# Side chains at a nanobody–nucleotidyltransferase interface

The target was a bacterial nucleotidyltransferase.

Target sequence: MKLDLSSFERALAALDRGLVRAAGAPGDEELRDACIQRFEFTFELAWKMLKRRLESDLPNPQEVDTMSYRGLIRTGAEQGLIDNVSAWFVYRDKRNLTSHTYDAAKAQEVFGVLADFARDARTLLQRLTQRGASDA

Starting nanobody sequence: EVQLAESGGGLVEPGGSLRLSCAASGRLSDYSILGWGRQAPGKQRELVATILGETYTDYVDSVKGRFTISRDNAKNTVYLQMNSLKPEDTAVYYCNAVRISSSGRMTSSWGQGTQVTVSS

Modelled complex:
């Protein structure tokens, strides 16, 4: 099965643009909150695409299907798709905080990891794209 | 705070090229967002080029296709390659570095500027 990475690519591009705009307007809470929303979508797409890739590559897809998030990230690292496992655990923790970002302190806490997340998500997208090209 | 020092400005004819450099006193790898702004006489400073991380770049329409921002963390330097220069590009050009802390605070640092003049 070929992965359709287009939604992940579009979500990440929107997050990238949002972060650049937020840097040009420090203190703009609307831009910050837009970046957080784009992070939510991009994070969900990133780990789902990782999961789908691992289900395709590994001999027992049902083992992948039942993996915890932590198991999924560690397996992604073993397969050369993820470099920094501990960073991806932090990203999940911040994703879990996004339901509390009506609190400005929580919103800023989530915002603080988004540049690092965007970098690591771009690396993942590139590697997923490369693996898809070799499926032929 | 990082200290930023621009160089490479000068006088150039329309259609010419310049490469601006920005040397940093601190580690540029600690700064996720780098940029170049410019300020023409009597006008407000405007960001014209931005780089997020290592690869994502954004430009204002007036310079898109003519200017290229890049970073070299090993040399602790950010660059602006400026091609096909026009008289309206005449300005003082400033390097910009933005740090985003784990608490979400943004700190913006600017250099002292380098003059670019495009005239015949």
């Amino acid at each position: 099965m070929k992965l359709d990475l287009s939604s992940f690519e579009r979500a990440l591009a929107a997050l990238d643009r949002g972060l650049v705009r937020a840097a040009g307007a420090p203190g703009d809470e609307e831009l910050r909150d837009a970046c957080i929303q784009r992070f939510e979508f991009t994070f969900e797409l990133a780990w789902k695409m990782l999961k789908r890739r691992l289900e395709s590559d590994l001999p027992n897809p049902q083992e992948v299907d039942t993996m915890s998030y932590r198991g999924l990230i560690r397996t992604g690292a073993e397969q050369g798709l993820i470099d920094n496992v501990s960073a991806w655990f932090v990203y999940r923790d911040k994703r879990n905080l996004t339901s509390h970002t009506y609190d400005a302190a929580k919103a800023q806490e989530v915002f603080g990891v988004l540049a690092d997340f965007a970098r690591d998500a771009r690396t993942l997208l590139q590697r997923l794209t490369q693996r898809g090209a070799s499926d032929a | 705070e990082v200290q930023l020092a621009e160089s490479g400005g000068g006088l150039v004819e329309p259609g010419g090229s310049l490469r601006l450099s920005c040397a940093a006193s601190g580690r540029l790898s600690d700064y996720s967002i780098l940029g170049w702004g410019r300020q023409a006489p009597g006008k407000q400073r405007e960001l014209v080029a931005t780089i997020l991380g290592e690869t994502y770049t954004d430009y204002v329409d007036s310079v898109k296709g003519r200017f290229t921002i890049s970073r070299d963390n090993a040399k602790n330097t950010v660059y602006l390659q400026m091609n096909s220069l026009k008289p309206e590009d005449t300005a003082v050009y400033y390097c910009n570095a933005v740090r985003i802390s784990s608490s979400g605070r943004m700190t913006s640092s600017w250099g002292q500027g380098t003059q670019v003049t495009v005239s015949s």

All structures and binding outcomes here were computed, and none was measured in an experiment.

## The CDR2 side of the interface

We began with D58A in the binder's CDR2 loop, which left predicted binding about the same. The aspartate had only grazed target V20, and alanine made no lasting contact. Its charge apparently mattered little, and the starting sequence remained the best design so far.

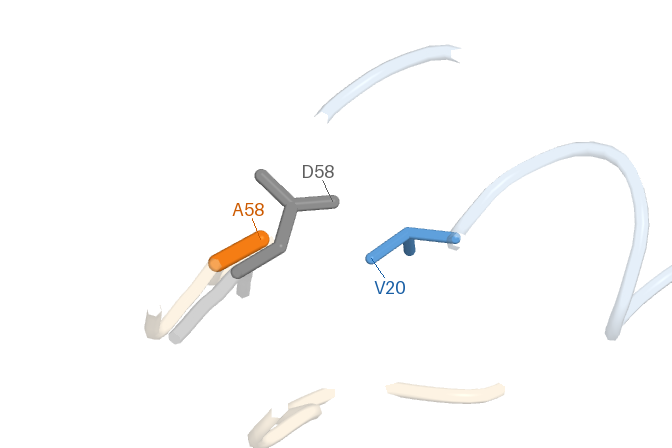
Binder mutation D58A beside target V20, with the old side chain in gray, the new one in orange and the target residue in blue. Here and below, any dashes link polar atoms that lie close in one sampled model; the description keeps to bonds found in a majority of the models.

Nearby in CDR2, Y56K was predicted to weaken binding severely. The tyrosine had rested against D16 and V20 on a target helix, whereas with lysine the model could not place the binder reliably. You might expect a positive charge to suit target D16, but a flexible chain was probably a poor substitute for a broad ring.

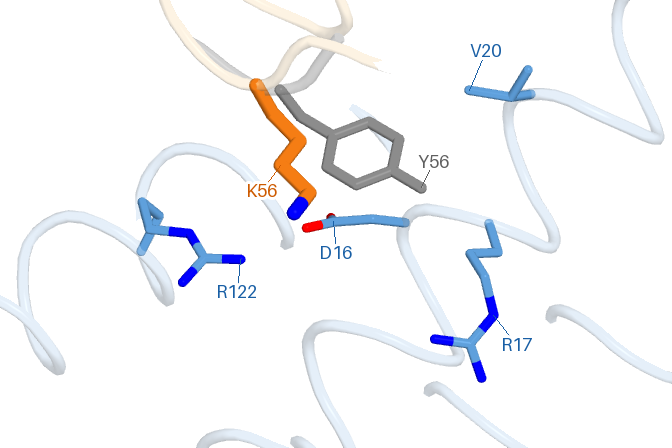
Binder mutation Y56K with target D16, R17, V20 and R122.

The next trial paired Y56F with S103R in CDR3, and the modelled interaction hardly changed. Phenylalanine, which is tyrosine without the hydroxyl, lay against target D16, R17 and V20. The arginine only brushed target Q108 and E109, as the serine had. Neither mutation was kept.

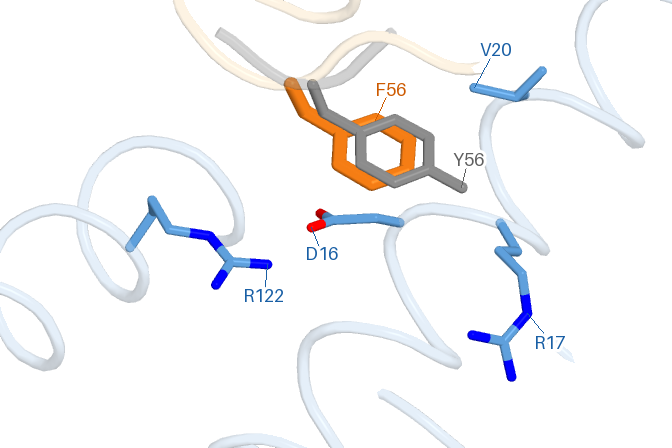
Binder mutation Y56F with target D16, R17, V20 and R122.

With Y56Q, the nanobody was less likely to bind, by the model. Glutamine gave up the ring's contacts with target D16 and V20, instead touching target R122 and forming a hydrogen bond to it. Elsewhere, binder I33 lost target A23, and binder L52 lost target L19. The new hydrogen bond apparently could not repay the lost packing.

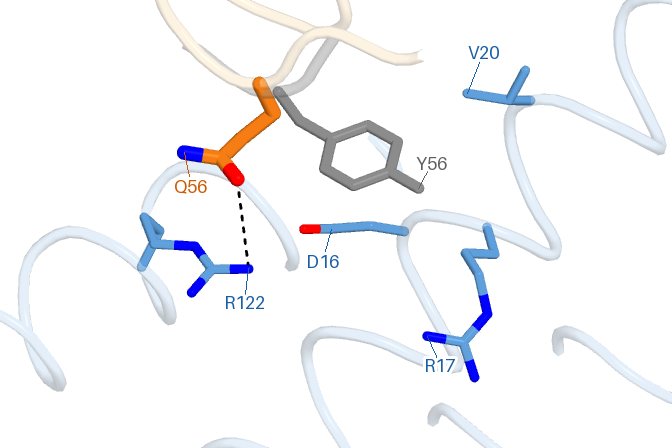
Binder mutation Y56Q with target D16, R17, V20 and R122.

Then came Y56H, and the modelled interaction got much weaker. Where tyrosine had covered target D16 and V20, there was now no dependable binding arrangement to inspect. Histidine is aromatic too, but its smaller, more polar ring may have been a poor cover for the target's valine.

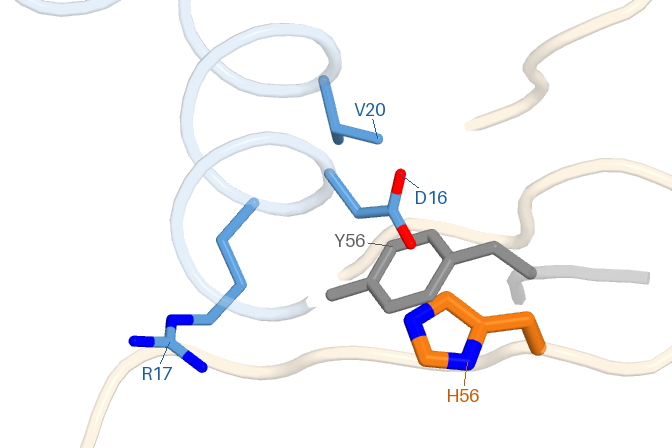
Binder mutation Y56H with target D16, R17 and V20.

## The CDR3 loop and binder position 56

In CDR3, S102K was predicted to improve binding. Serine and lysine alike only skimmed target Q108, E109 and G112, so the contacts did not explain the gain. A longer-range attraction between the lysine and target E109 was one possibility. This variant became the best design so far.

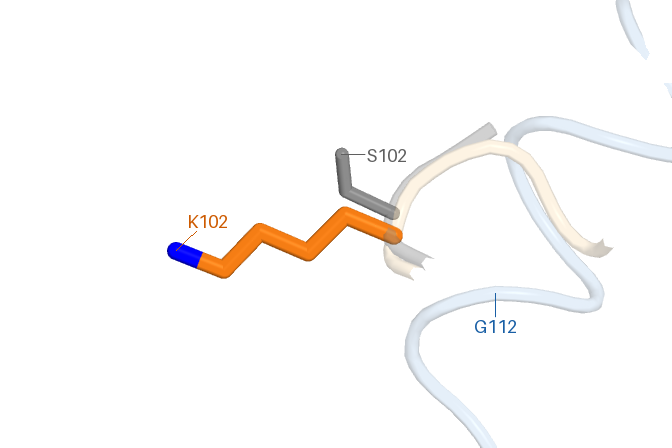
Binder mutation S102K with target G112.

On that background, Y56F with S103D made no appreciable difference to predicted binding. Both the old ring and the new one lay against target D16, R17 and V20, while the aspartate stayed at the fringe of target Q108 and E109. Binder position 103 had now tolerated either charge, perhaps because it was so peripheral. The pair was not carried forward.

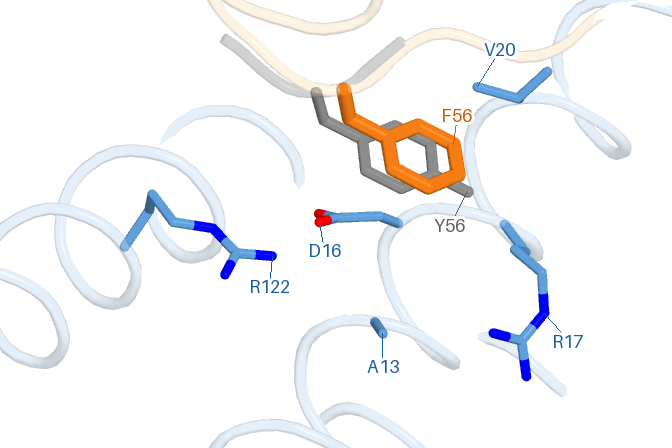
Binder mutation Y56F with target A13, D16, R17, V20 and R122.

Y56R made the nanobody far less likely to bind, by the model. The tyrosine's packing against target D16, R17 and V20 gave way to an uncertain placement of the binder. Arginine has a flat end, but its charge may have been unwelcome beside the target's R17 and nonpolar V20.

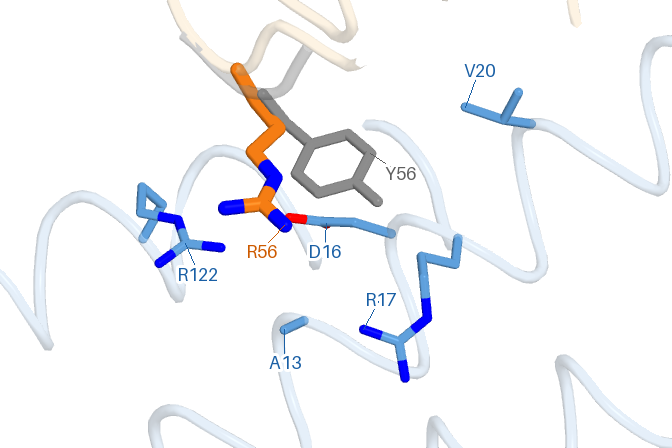
Binder mutation Y56R with target A13, D16, R17, V20 and R122.

When Y56F was tried alone, the modelled interaction held steady. Phenylalanine preserved the contacts with target D16, R17 and V20, which suggested that the ring did the work and the hydroxyl was dispensable. The best design so far kept its tyrosine.

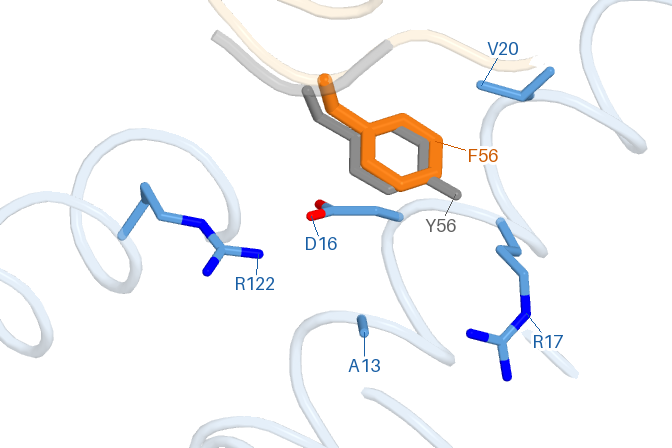
Binder mutation Y56F among target A13, D16, R17, V20 and R122.

Together, T50F in CDR2 and I100M in CDR3 were predicted to impair binding greatly. Binder T50 had sat against target V20 and binder I100 against target F111, but the variant could not be positioned with confidence. Phenylalanine may have been too bulky, or methionine too flexible; this trial could not separate the two.

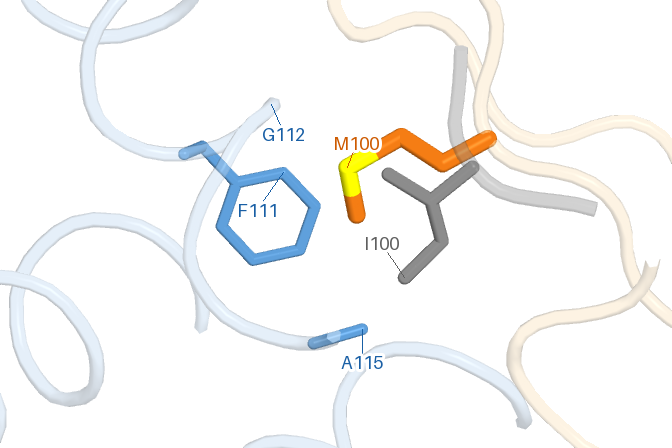
Binder mutation I100M, with the variant laid onto the earlier design's pose, beside target F111, G112 and A115.

Combining Y56F with S101Y in CDR3 was predicted to strengthen binding. Binder F56 kept the contacts with target D16, R17 and V20, and binder Y101 only grazed target G112, as serine had. Since Y56F alone had been neutral on this same background, the gain pointed to S101Y, at least alongside F56, though the contacts did not show why. Both mutations entered the best design so far.

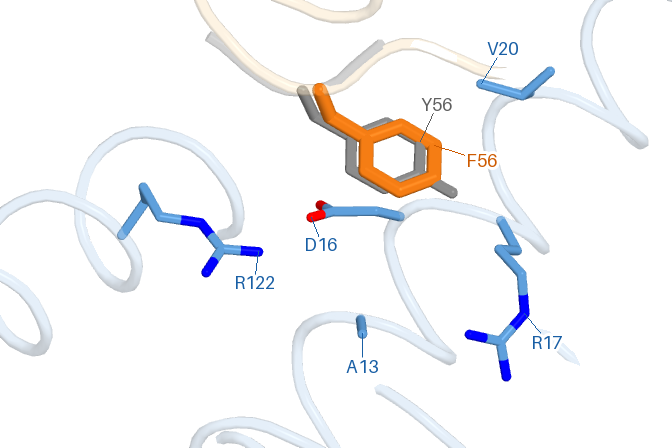
Binder mutation Y56F beside target A13, D16, R17, V20 and R122.

With I100F and G104I, both in CDR3, the modelled interaction became far weaker. Binder I100 had leaned on target F111, and binder G104 had lightly touched target Q108, F111 and G112. No trustworthy complex emerged afterwards. Both mutations added bulk, so crowding was plausible, but neither could be blamed individually.

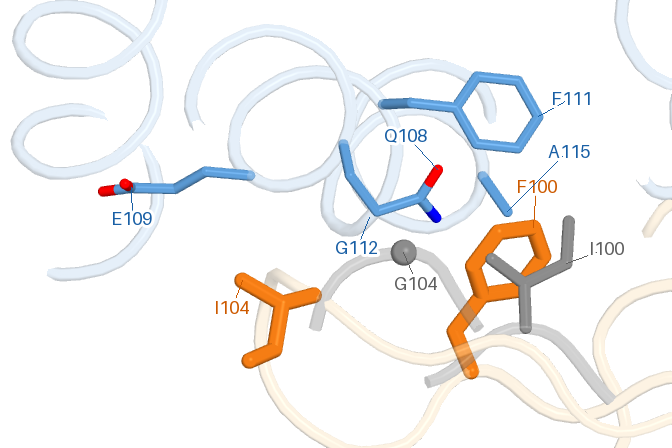
Binder mutations I100F and G104I with target Q108, E109, F111, G112 and A115.

G104E on its own was predicted to weaken binding sharply. The glycine had sat just within reach of target Q108, F111 and G112, and with glutamate the model found no convincing fit. Both variants that put a side chain here had fared badly, suggesting that the loop needed glycine's small size or backbone freedom. Repulsion from target E109 may have added to the cost.

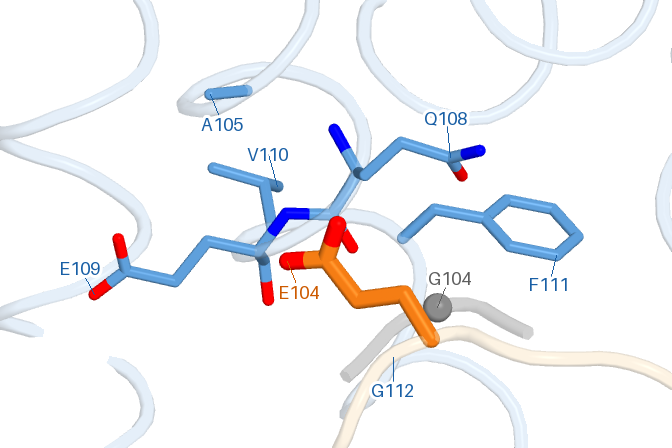
Binder mutation G104E, with the variant laid onto the earlier design's pose, near target Q108, E109, F111 and G112.

## CDR1 and CDR2 along the target helix

Let us turn to CDR1, where I33V made the nanobody more likely to bind, by the model. Valine rested on target A23 just as isoleucine had, so the contacts offered no clear reason. Trimming one carbon while keeping a branched, nonpolar side chain may have eased the fit against the helix. The mutation joined the best design so far.

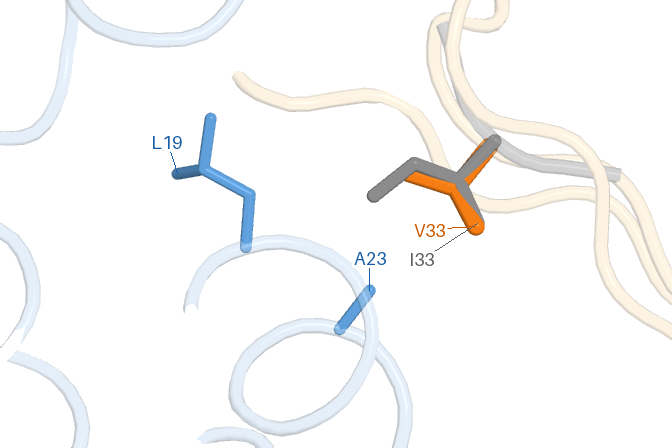
Binder mutation I33V with target L19 and A23.

Back in CDR2, F56N was predicted to impair binding. Asparagine formed a hydrogen bond to target D16, but the ring's packing across target D16, R17 and V20 was gone. As we saw with glutamine, a polar bond seemed to be worth less here than broad surface contact.

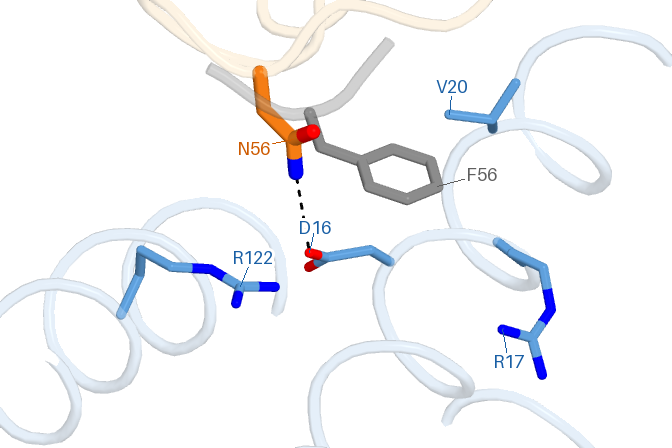
Binder mutation F56N with target D16, R17, V20 and R122.

After V33E in CDR1, the nanobody was much less likely to bind, by the model. Valine had met the methyl group of target A23, while the glutamate variant had no reliable docked position. An alanine side chain offers a carboxylate neither a hydrogen bond nor a countercharge, so burying a charge there was probably costly.

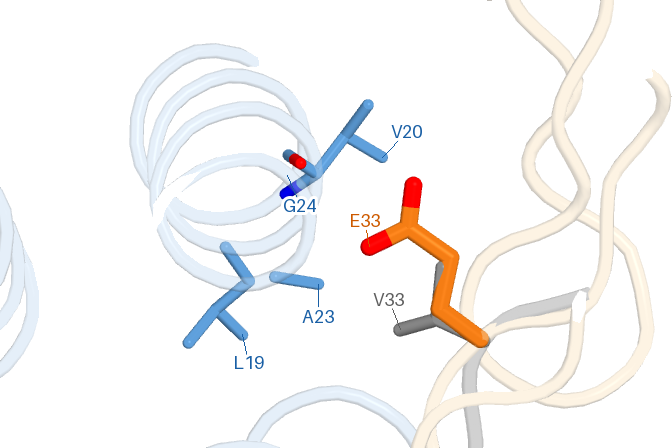
Binder mutation V33E, with the variant laid onto the earlier design's pose, beside target L19, V20, A23 and G24.

With F56H, the modelled interaction got weaker. Histidine held on to target D16 but lost target R17 and V20, although binder L52 picked up contact with that valine. The penalty was milder than for histidine in the starting sequence, yet both trials suggested that a small polar ring could not replace a larger, less polar one.

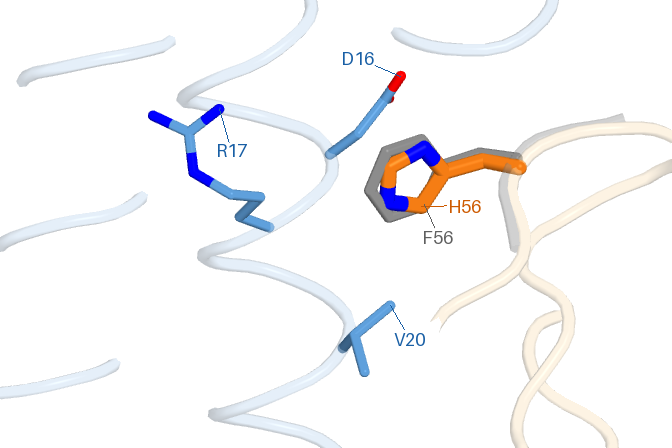
Binder mutation F56H with target D16, R17 and V20.

Also in CDR2, L52I was predicted to impair binding severely. Leucine had lain against target D16 and L19. Isoleucine kept those contacts and added target V20, but binder F56 lost its own contact with that residue. Moving the side chain's branch closer to the backbone may have disturbed the ring's seat on the helix, a reminder that even a swap between isomers can affect the neighbours.

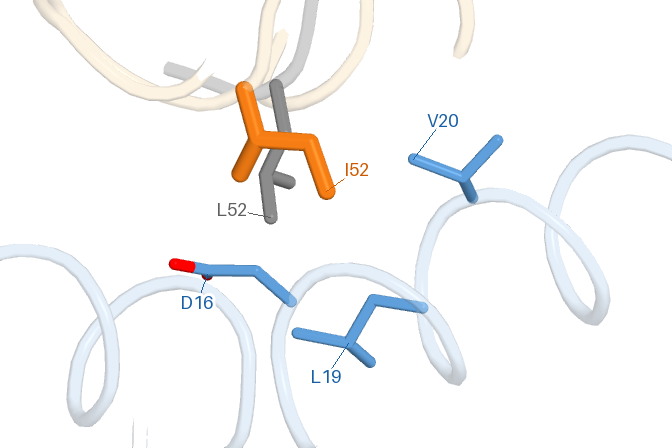
Binder mutation L52I with target D16, L19 and V20.

## The interface as a whole

The best design overall carried I33V, Y56F, S101Y and S102K. By the model, it was far more likely to bind than the starting nanobody, and its interface was predicted with confidence.

Final nanobody sequence: EVQLAESGGGLVEPGGSLRLSCAASGRLSDYSVLGWGRQAPGKQRELVATILGETFTDYVDSVKGRFTISRDNAKNTVYLQMNSLKPEDTAVYYCNAVRIYKSGRMTSSWGQGTQVTVSS

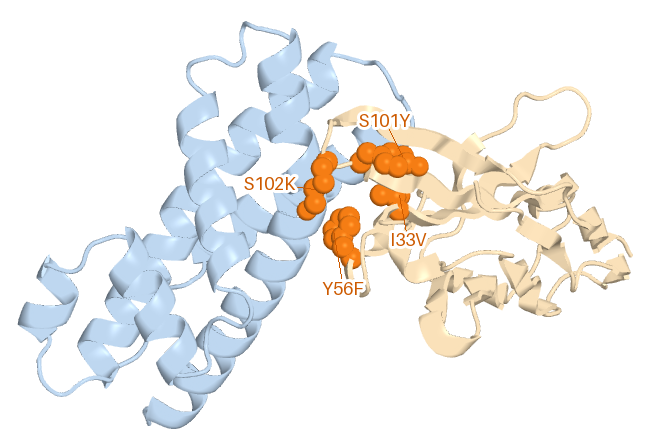
The whole final complex, with the target in pale blue, the binder in pale orange and the side chains that differ from the start as orange spheres.

So what did this target want from a binder? The predictions favored mostly nonpolar packing against its helices. Binder T50, L52 and F56 covered the target patch formed by D16, R17, L19 and V20, while binder V33 and V98 met target A23. Binder I100 and M106 rested on target F111, with the methionine also reaching target A22 and P26. Binder V98 and M106 were never varied, and T50 and I100 changed only in paired mutations, so their individual requirements remained open.

On the binder, the predictions favored phenylalanine or tyrosine at 56, leucine at 52, a small nonpolar valine at 33 and glycine at 104. At the rim they favored tyrosine at 101 and lysine at 102, for reasons the contacts left unclear, and they were indifferent to the changes tried at 58 and 103. The choices to avoid were charged or smaller polar side chains at 56, even ones that gained a hydrogen bond, along with glutamate at 33, isoleucine at 52 and added bulk at 104.